# An antibody against an acidic loop of a pneumococcal ABC transporter

Let's begin with the surface our antibody covers. It is mostly loop, rich in glutamates, with a threonine and a phenylalanine among them and a few strand residues alongside. It belongs to our target, an ABC transporter ATP-binding protein from Streptococcus pneumoniae.

Here is the target: MATFIGRTNIIPANLEKRSDGAYIVFSDGYALRMPALDQVEEQAIHVSIRPEEFIKDESGDIEGTISDSVYLGLNTEYFIETGFASKIQVSEESTFEEELQKGNRIRLRINTQKLNIFSADGSQNLIKGVNHGM

And here is our starting antibody Fv: VH: QVKLVESGGGVVQPGRSLRLSCEASGFTFSNFRMHWVRQAPGKGLEWVAVIRADGNEKYYADSVKGRFTISRDNSKNTVFMQMDSLRAEDTAVYYCHRMTKLSLDVYSYWGQGTLVTVSS VL: DIQMTQSPSTLSASVGDRVTITCRASQSVEDYLAWYQQKAGKAPKLLIYKASNLASGVPSRFSGSGSETDFTLTISSLQPDDVATYYCQQFLIYPRTFGQGTKVEIK

The two are predicted to dock like this:
């Protein structure tokens, strides 16, 4: 079950090894190739994704439904139900004209350059093998 | 394909009224704020008004506030501008306009414009 | 309201010249500034958004810079196709005010 702590989405997942390398696999089966984890053992993980690192993209692999929104002036915060999480928070600049409504469908991709992957106990950041001492 | 088509322009005397329409297609109109921008002949661009996607909030340039009313009918994919108490300085081509971000790219969409001439 | 002042009002240059247009805001607009190109008889076309980002399909000879109150549009090598009037617009707050425009001509 995803949570939102320190202005980031924390989503339970698994690190899986497949024939071409490491994948992050979410609870609904959505899988994301992560070469940075190729040398890390299979384990339960937590994926930390900031609201602005979910990118609206019609070709994106994540489908979601808007459950709520908050207009904050320069940003709009959307609350979105996905197959792998009942509620994620996604931030979008409000200066562009789109205003998504409750019940609207949306497609997203993740900016994989900006996410953090932690061991399930939160003690290690698994990208580059750096221990963050959480 | 996004398309915006303005209509309703014409020649009118000062003090009279006109109603402009902008019919939209190629996108989910009810999810977008819509703007009016005008340009007097030989002059620069002037932002005029905006209406939010659900129609609940509207903002106007001071030059038209109290005289112009922006509105929308989401069932008809149309944004309107009711222009009352027209003045010579309202003579302009009126454009409807929106901007959007798709992935990392930004797109600006404008109609062809409709000419309003206010003269005695 | 935020007033946007462009200079020069008219600019005449030769093909291949570097052209610089400035835009000054009466108060900070952060980087919420756009540049538009308008050719005679046509609707405006977005060139630059958020001060320095090229819009889709815009030639790389166009660039934007600046922040807060002072902004610059640069055409590195003027081409005949660049004859147009150029407008800056702040889009931080309503009303989203435009500059008065800069007409670019080839001598």
């Amino acid at each position: 079950m995803a949570t939102f702590i320190g202005r980031t989405n924390i989503i339970p997942a698994n690190l899986e090894k497949r024939s071409d390398g490491a994948y992050i696999v979410f609870s609904d089966g959505y899988a994301l190739r992560m070469p940075a984890l190729d040398q890390v053992e299979e384990q339960a993980i937590h994926v930390s994704i900031r609201p602005e690192e979910f990118i609206k993209d019609e070709s994106g692999d994540i489908e979601g439904t808007i459950s709520d929104s908050v207009y904050l002036g320069l940003n709009t915060e959307y609350f979105i139900e996905t197959g792998f999480a009942s509620k994620i928070q996604v931030s979008e600049e409000s200066t562009f004209e789109e205003e998504l409504q409750k019940g609207n469908r949306i497609r997203l991709r993740i900016n994989t350059q900006k996410l953090n992957i932690f061991s399930a106990d939160g003690s290690q950041n698994l990208i580059k093998g750096v221990n963050h001492g959480m | 394909q996004v398309k915006l088509v303005e209509s309703g322009g014409g020649v009118v005397q000062p003090g009279r009224s006109l109603r402009l329409s902008c019919e939209a297609s190629g996108f989910t109109f009810s999810n977008f704020r819509m703007h009016w921008v005008r340009q007097a002949p030989g002059k620069g661009l002037e932002w005029v008004a905006v209406i939010r996607a659900d129609g609940n909030e509207k903002y106007y340039a001071d030059s038209v506030k109290g005289r112009f009313t922006i509105s929308r009918d989401n069932s008809k994919n149309t944004v309107f501008m009711q222009m009352d108490s027209l003045r010579a300085e309202d003579t302009a081509v009126y454009y409807c306009h929106r901007m959007t971000k798709l992935s990392l790219d930004v797109y600006s969409y404008w109609g062809q414009g409709t000419l309003v001439t206010v003269s005695s | 309201d935020i007033q946007m002042t462009q200079s020069p009002s008219t600019l005449s240059a030769s093909v291949g010249d570097r052209v610089t247009i400035t835009c000054r805001a009466s108060q900070s607009v952060e980087d919420y500034l756009a540049w538009y190109q308008q050719k005679a008889g046509k609707a405006p076309k977005l060139l630059i958004y958020k001060a320095s980002n090229l819009a889709s399909g815009v030639p790389s000879r166009f660039s934007g810079s600046g922040s807060e109150t002072d902004f610059t549009l640069t055409i590195s090598s003027l081409q005949p196709d660049d004859v147009a009037t150029y407008y800056c617009q702040q889009f931080l707050i309503y009303p989203r005010t435009f500059g008065q425009g800069t007409k670019v001509e080839i001598k």

Numbering runs sequentially along each chain, and I'll call the antibody's residues heavy-chain or light-chain. Each variant is built on the best design so far, the reference, and compared with it. All the structures and binding outcomes I describe come from computation, and none has been measured.

## Light-chain E30->L

With light-chain E30->L, predicted affinity stays about the same. The glutamate, in CDR-L1, only grazes target L74, and the leucine finds no lasting contact. You might expect two leucines to get along, but this position seems too peripheral to matter. We keep the starting design as the reference.

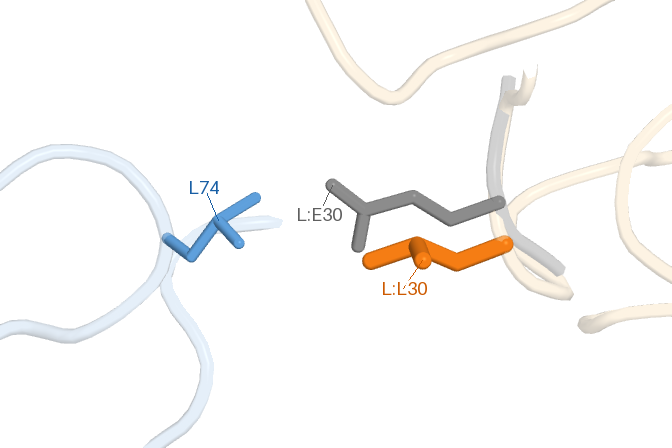
Light-chain E30->L near target L74, with the old side chain in gray, the new one in orange and the target in blue. Here and below, any dashes link polar atoms that lie close in one sampled model; the discussion ignores those that don't recur across predictions.

## Light-chain F91->S

Light-chain F91->S leaves predicted affinity essentially unchanged. In CDR-L3, the phenylalanine rests against target T95. Serine gives up that contact, and light-chain Y32 loses its own contact with T95. Apparently the aromatic ring contributes little beside this small polar residue. The reference stands.

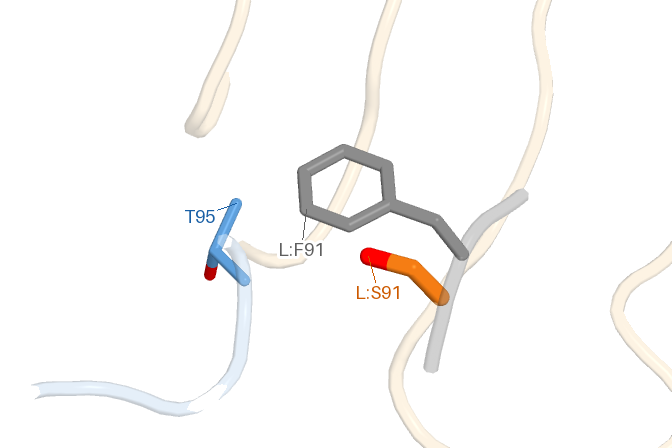
Light-chain F91->S, shown with target T95.

## Heavy-chain F32->W

For heavy-chain F32->W, predicted affinity holds roughly level. Either ring, at this CDR-H1 position, lies against target E97 and E98. Around it, heavy-chain N31 loses its hydrogen bond to target N104, heavy-chain R33 loses its bond to the backbone of target F96, and heavy-chain R98 comes away from target E97. Those losses carry no evident cost here, but the larger ring gains nothing, and we keep phenylalanine.

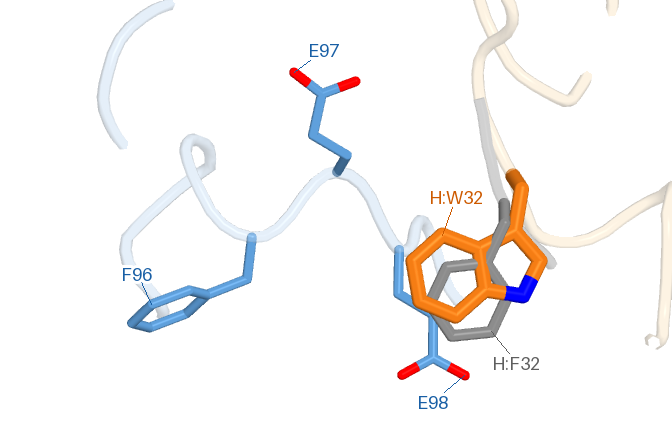
Heavy-chain F32->W beside target F96, E97 and E98.

## Heavy-chain H35->N

Now take heavy-chain H35->N: predicted affinity rises sharply. The histidine in CDR-H1 both hydrogen-bonds to target E97 and presses against it. Asparagine keeps the hydrogen bond with less bulk.

The surroundings shift too. Light-chain K50 and F91 now touch target F96, and light-chain Y94 hydrogen-bonds to target E97. Meanwhile heavy-chain F32 loses contact with that glutamate, and heavy-chain R33 gives up both its salt bridge to it and its bond to the backbone of target F96. My reading is that a compact amide satisfies the carboxylate while leaving the loop room to settle. This variant becomes the reference.

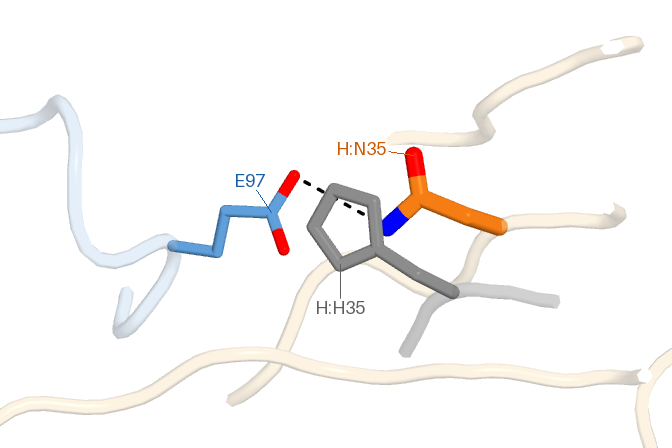
Heavy-chain H35->N with target E97.

## Light-chain F91->R

Light-chain F91->R makes predicted affinity rise. In the reference, the phenylalanine leans on target T95 and F96. Arginine instead forms a salt bridge with target E97 and hydrogen-bonds to the side chain and backbone of target T95, with its own backbone bonding to that threonine as well.

Among the other changes, heavy-chain F32 regains target E97, heavy-chain R33 regains the backbone of target F96, and heavy-chain S103 bonds to target D57, while light-chain Y94 releases target E97. Remember that serine here made no difference, though on an earlier reference. So the benefit probably comes from arginine's charge and hydrogen bonds, more than from removing the ring. We carry it forward alongside heavy-chain N35.

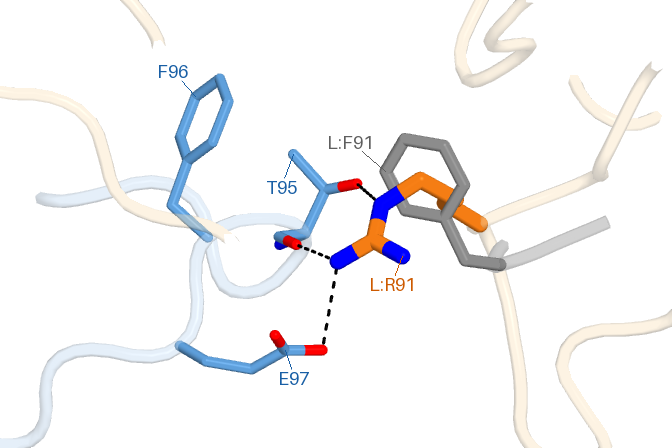
Light-chain F91->R with target T95, F96 and E97.

## Heavy-chain M99->W

With heavy-chain M99->W, predicted affinity falls. This CDR-H3 methionine does two jobs: it lies against target F96, and its backbone hydrogen-bonds to target E97. Tryptophan touches both residues and bonds to the backbone of target T95, but the bonds to E97 disappear. Heavy-chain K101 also shifts from target F96 to E98. The bulky ring plausibly disturbs a close backbone pairing, and new contacts elsewhere don't make up for it. Methionine stays.

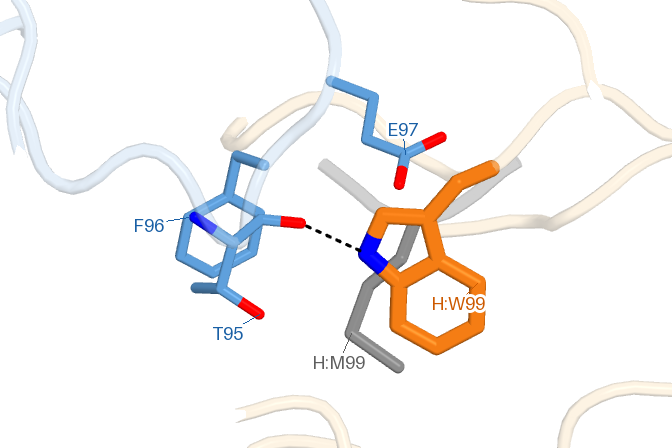
Heavy-chain M99->W alongside target T95, F96 and E97.

## Heavy-chain N31->K

The replacement heavy-chain N31->K brings a steep fall in predicted affinity. Both residues pair their CDR-H1 backbone with that of target E99. But asparagine also hydrogen-bonds to target N104, whereas lysine rests on target L100. Across the interface, light-chain Y32 loses a hydrogen bond to target E93, and the backbone of light-chain R91 loses its bond to target T95. So an acidic target doesn't necessarily reward added positive charge; this lysine finds no salt bridge. The reference is unchanged.

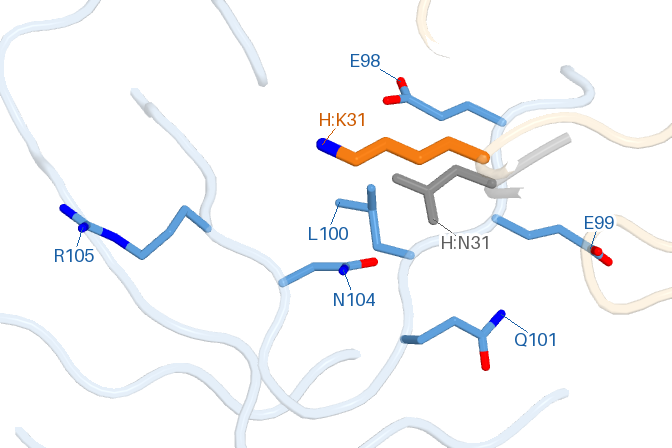
Heavy-chain N31->K among target residues including E99, L100 and N104.

## Heavy-chain N31->Y

With heavy-chain N31->Y, predicted affinity falls. Tyrosine preserves the backbone pairing with target E99 and lies against target L100 and N104, but it makes no hydrogen bond to N104. Lysine and tyrosine share that loss, which suggests that the short amide's hydrogen bond is worth more than extra surface contact. We keep asparagine.

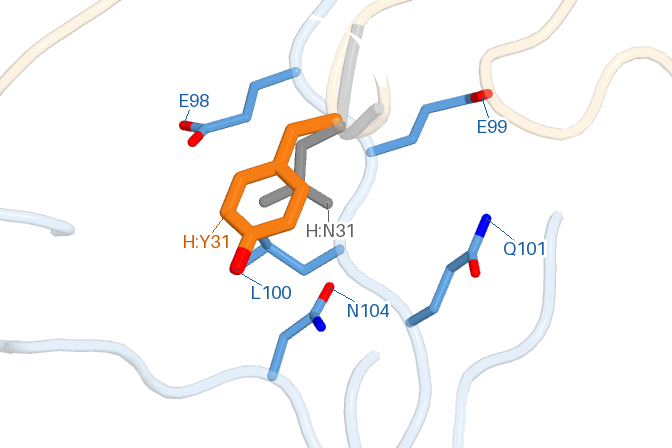
Heavy-chain N31->Y with nearby target residues, including E99, L100 and N104.

## Heavy-chain F32->W on the current reference

Here is heavy-chain F32->W again, now alongside heavy-chain N35 and light-chain R91, and predicted affinity falls sharply. Tryptophan still touches target E97 and E98, just as phenylalanine does, so the contacts don't explain the result. Perhaps the altered interface has less room for a larger ring. Notice that a replacement can be neutral in one background and costly in another. Phenylalanine remains.

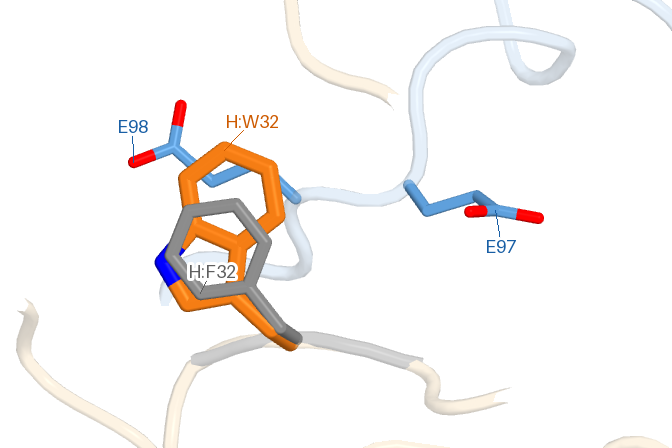
Heavy-chain F32->W with target E97 and E98.

## Heavy-chain K101->I

When we make heavy-chain K101->I, predicted affinity falls. Both side chains contact target F96 from CDR-H3. With isoleucine, heavy-chain L102 and L104 pick up target K56 and I55, respectively, but light-chain Y32 and R91 lose hydrogen bonds to target E93 and T95. A flexible, positive lysine may suit a phenylalanine in acidic surroundings better than a branched hydrocarbon does. We leave this variant behind.

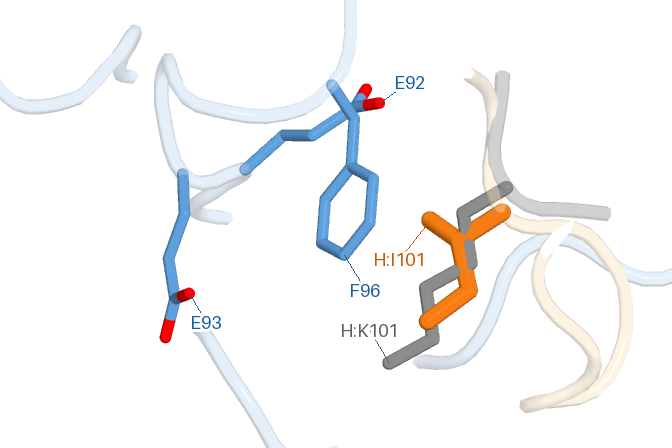
Heavy-chain K101->I near target E92, E93 and F96.

## Heavy-chain R52->M

Heavy-chain R52->M gives a fall in predicted affinity. The CDR-H2 arginine lies against target Y71 and E99 and forms a salt bridge with the latter. Methionine hardly reaches that glutamate. Light-chain Y94 gains a hydrogen bond to target E97, while heavy-chain R33 loses its bond to the backbone of target F96. The missing charge pair is the likeliest cause, and the reference keeps its arginine.

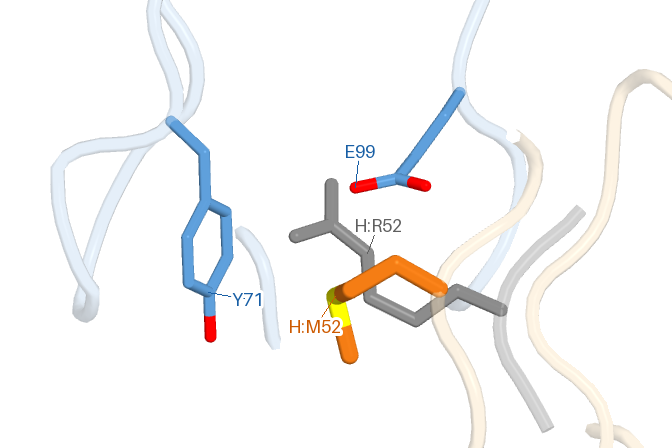
Heavy-chain R52->M with target Y71 and E99.

## Heavy-chain R33->M

For heavy-chain R33->M, in CDR-H1, predicted affinity falls. Methionine retains the backbone pairing with target E97 and still touches target E97 and E99. What it cannot supply is arginine's salt bridge to E99 or its hydrogen bonds to the backbone of target S94 and F96. Light-chain Y32 and R91 lose hydrogen bonds too. Filling the space seems insufficient without the charged tip, so arginine stays.

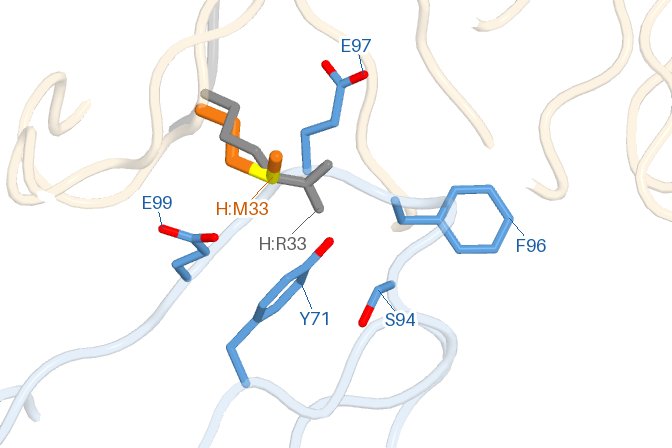
Heavy-chain R33->M amid target Y71, S94, F96, E97 and E99.

## Heavy-chain A53->I

With heavy-chain A53->I, predicted affinity rises. Alanine, in CDR-H2, touches target E99 and hydrogen-bonds to it through its backbone. Isoleucine loses that bond but extends across target E99 and Q101. The heavy-chain S30 backbone and heavy-chain N31 now hydrogen-bond to that glutamine, while heavy-chain R52 stops leaning on target E99 but keeps its salt bridge. The larger side chain appears to draw Q101 into the interface. This variant is our new reference.

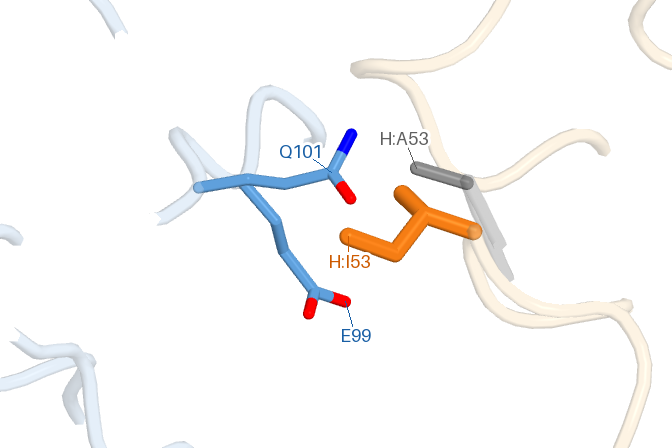
Heavy-chain A53->I beside target E99 and Q101.

## Heavy-chain N35->H

Heavy-chain N35->H restores the original residue, and predicted affinity falls. Histidine keeps the hydrogen bond to target E97 and again presses against it, as does heavy-chain R98. Light-chain Y32 and K50 no longer rest against target E93, and the light-chain R91 backbone loses its bond to target T95. That supports the idea that a smaller partner for E97 lets the loop sit better against both chains. We keep asparagine.

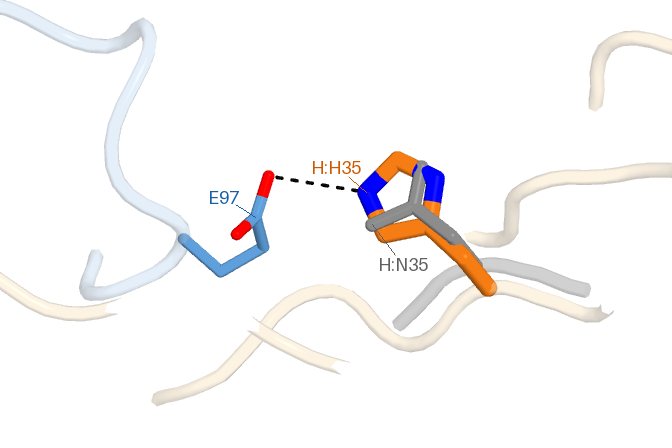
Heavy-chain N35->H with target E97.

## What this target wants from a binder

The best design overall combines heavy-chain H35->N + heavy-chain A53->I + light-chain F91->R. Its predicted affinity is far above that of the start, and its interface is modelled with confidence.

Here is its sequence: VH: QVKLVESGGGVVQPGRSLRLSCEASGFTFSNFRMNWVRQAPGKGLEWVAVIRIDGNEKYYADSVKGRFTISRDNSKNTVFMQMDSLRAEDTAVYYCHRMTKLSLDVYSYWGQGTLVTVSS VL: DIQMTQSPSTLSASVGDRVTITCRASQSVEDYLAWYQQKAGKAPKLLIYKASNLASGVPSRFSGSGSETDFTLTISSLQPDDVATYYCQQRLIYPRTFGQGTKVEIK

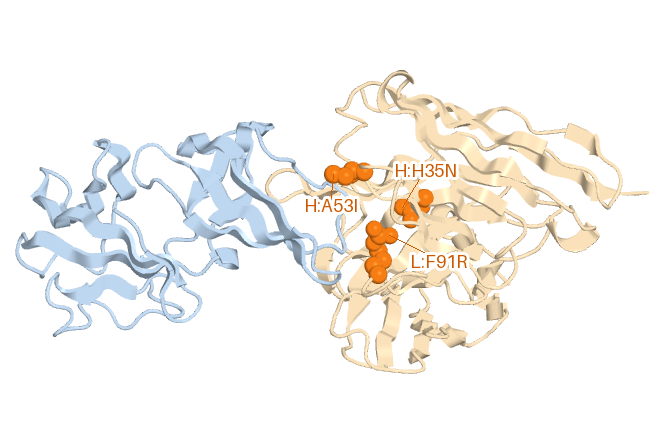
The whole final complex, with the target in pale blue, the antibody in pale orange and the side chains that differ from the start as orange spheres.

So what do the predictions favor? Above all, they favor well-placed polar partners for the target loop from S94 to Q101. Target E97 takes a compact amide at heavy-chain 35, arginines at light-chain 91 and 96, and backbone pairing with heavy-chain R33 and M99. Target E99 takes arginines at heavy-chain 33 and 52. Target F96 rests among heavy-chain M99, K101 and V106 and light-chain Y49. Farther along, the models prefer isoleucine at heavy-chain 53 to reach target Q101, and asparagine at heavy-chain 31 to bond with target N104.

The predictions argue against tryptophan at heavy-chain 32 or 99, histidine at heavy-chain 35, lysine or tyrosine at heavy-chain 31, and hydrophobic stand-ins for heavy-chain R33, R52 or K101. On this surface, they favor added charge where it meets a partner, and added bulk where it reaches a new residue while leaving the central hydrogen bonds intact.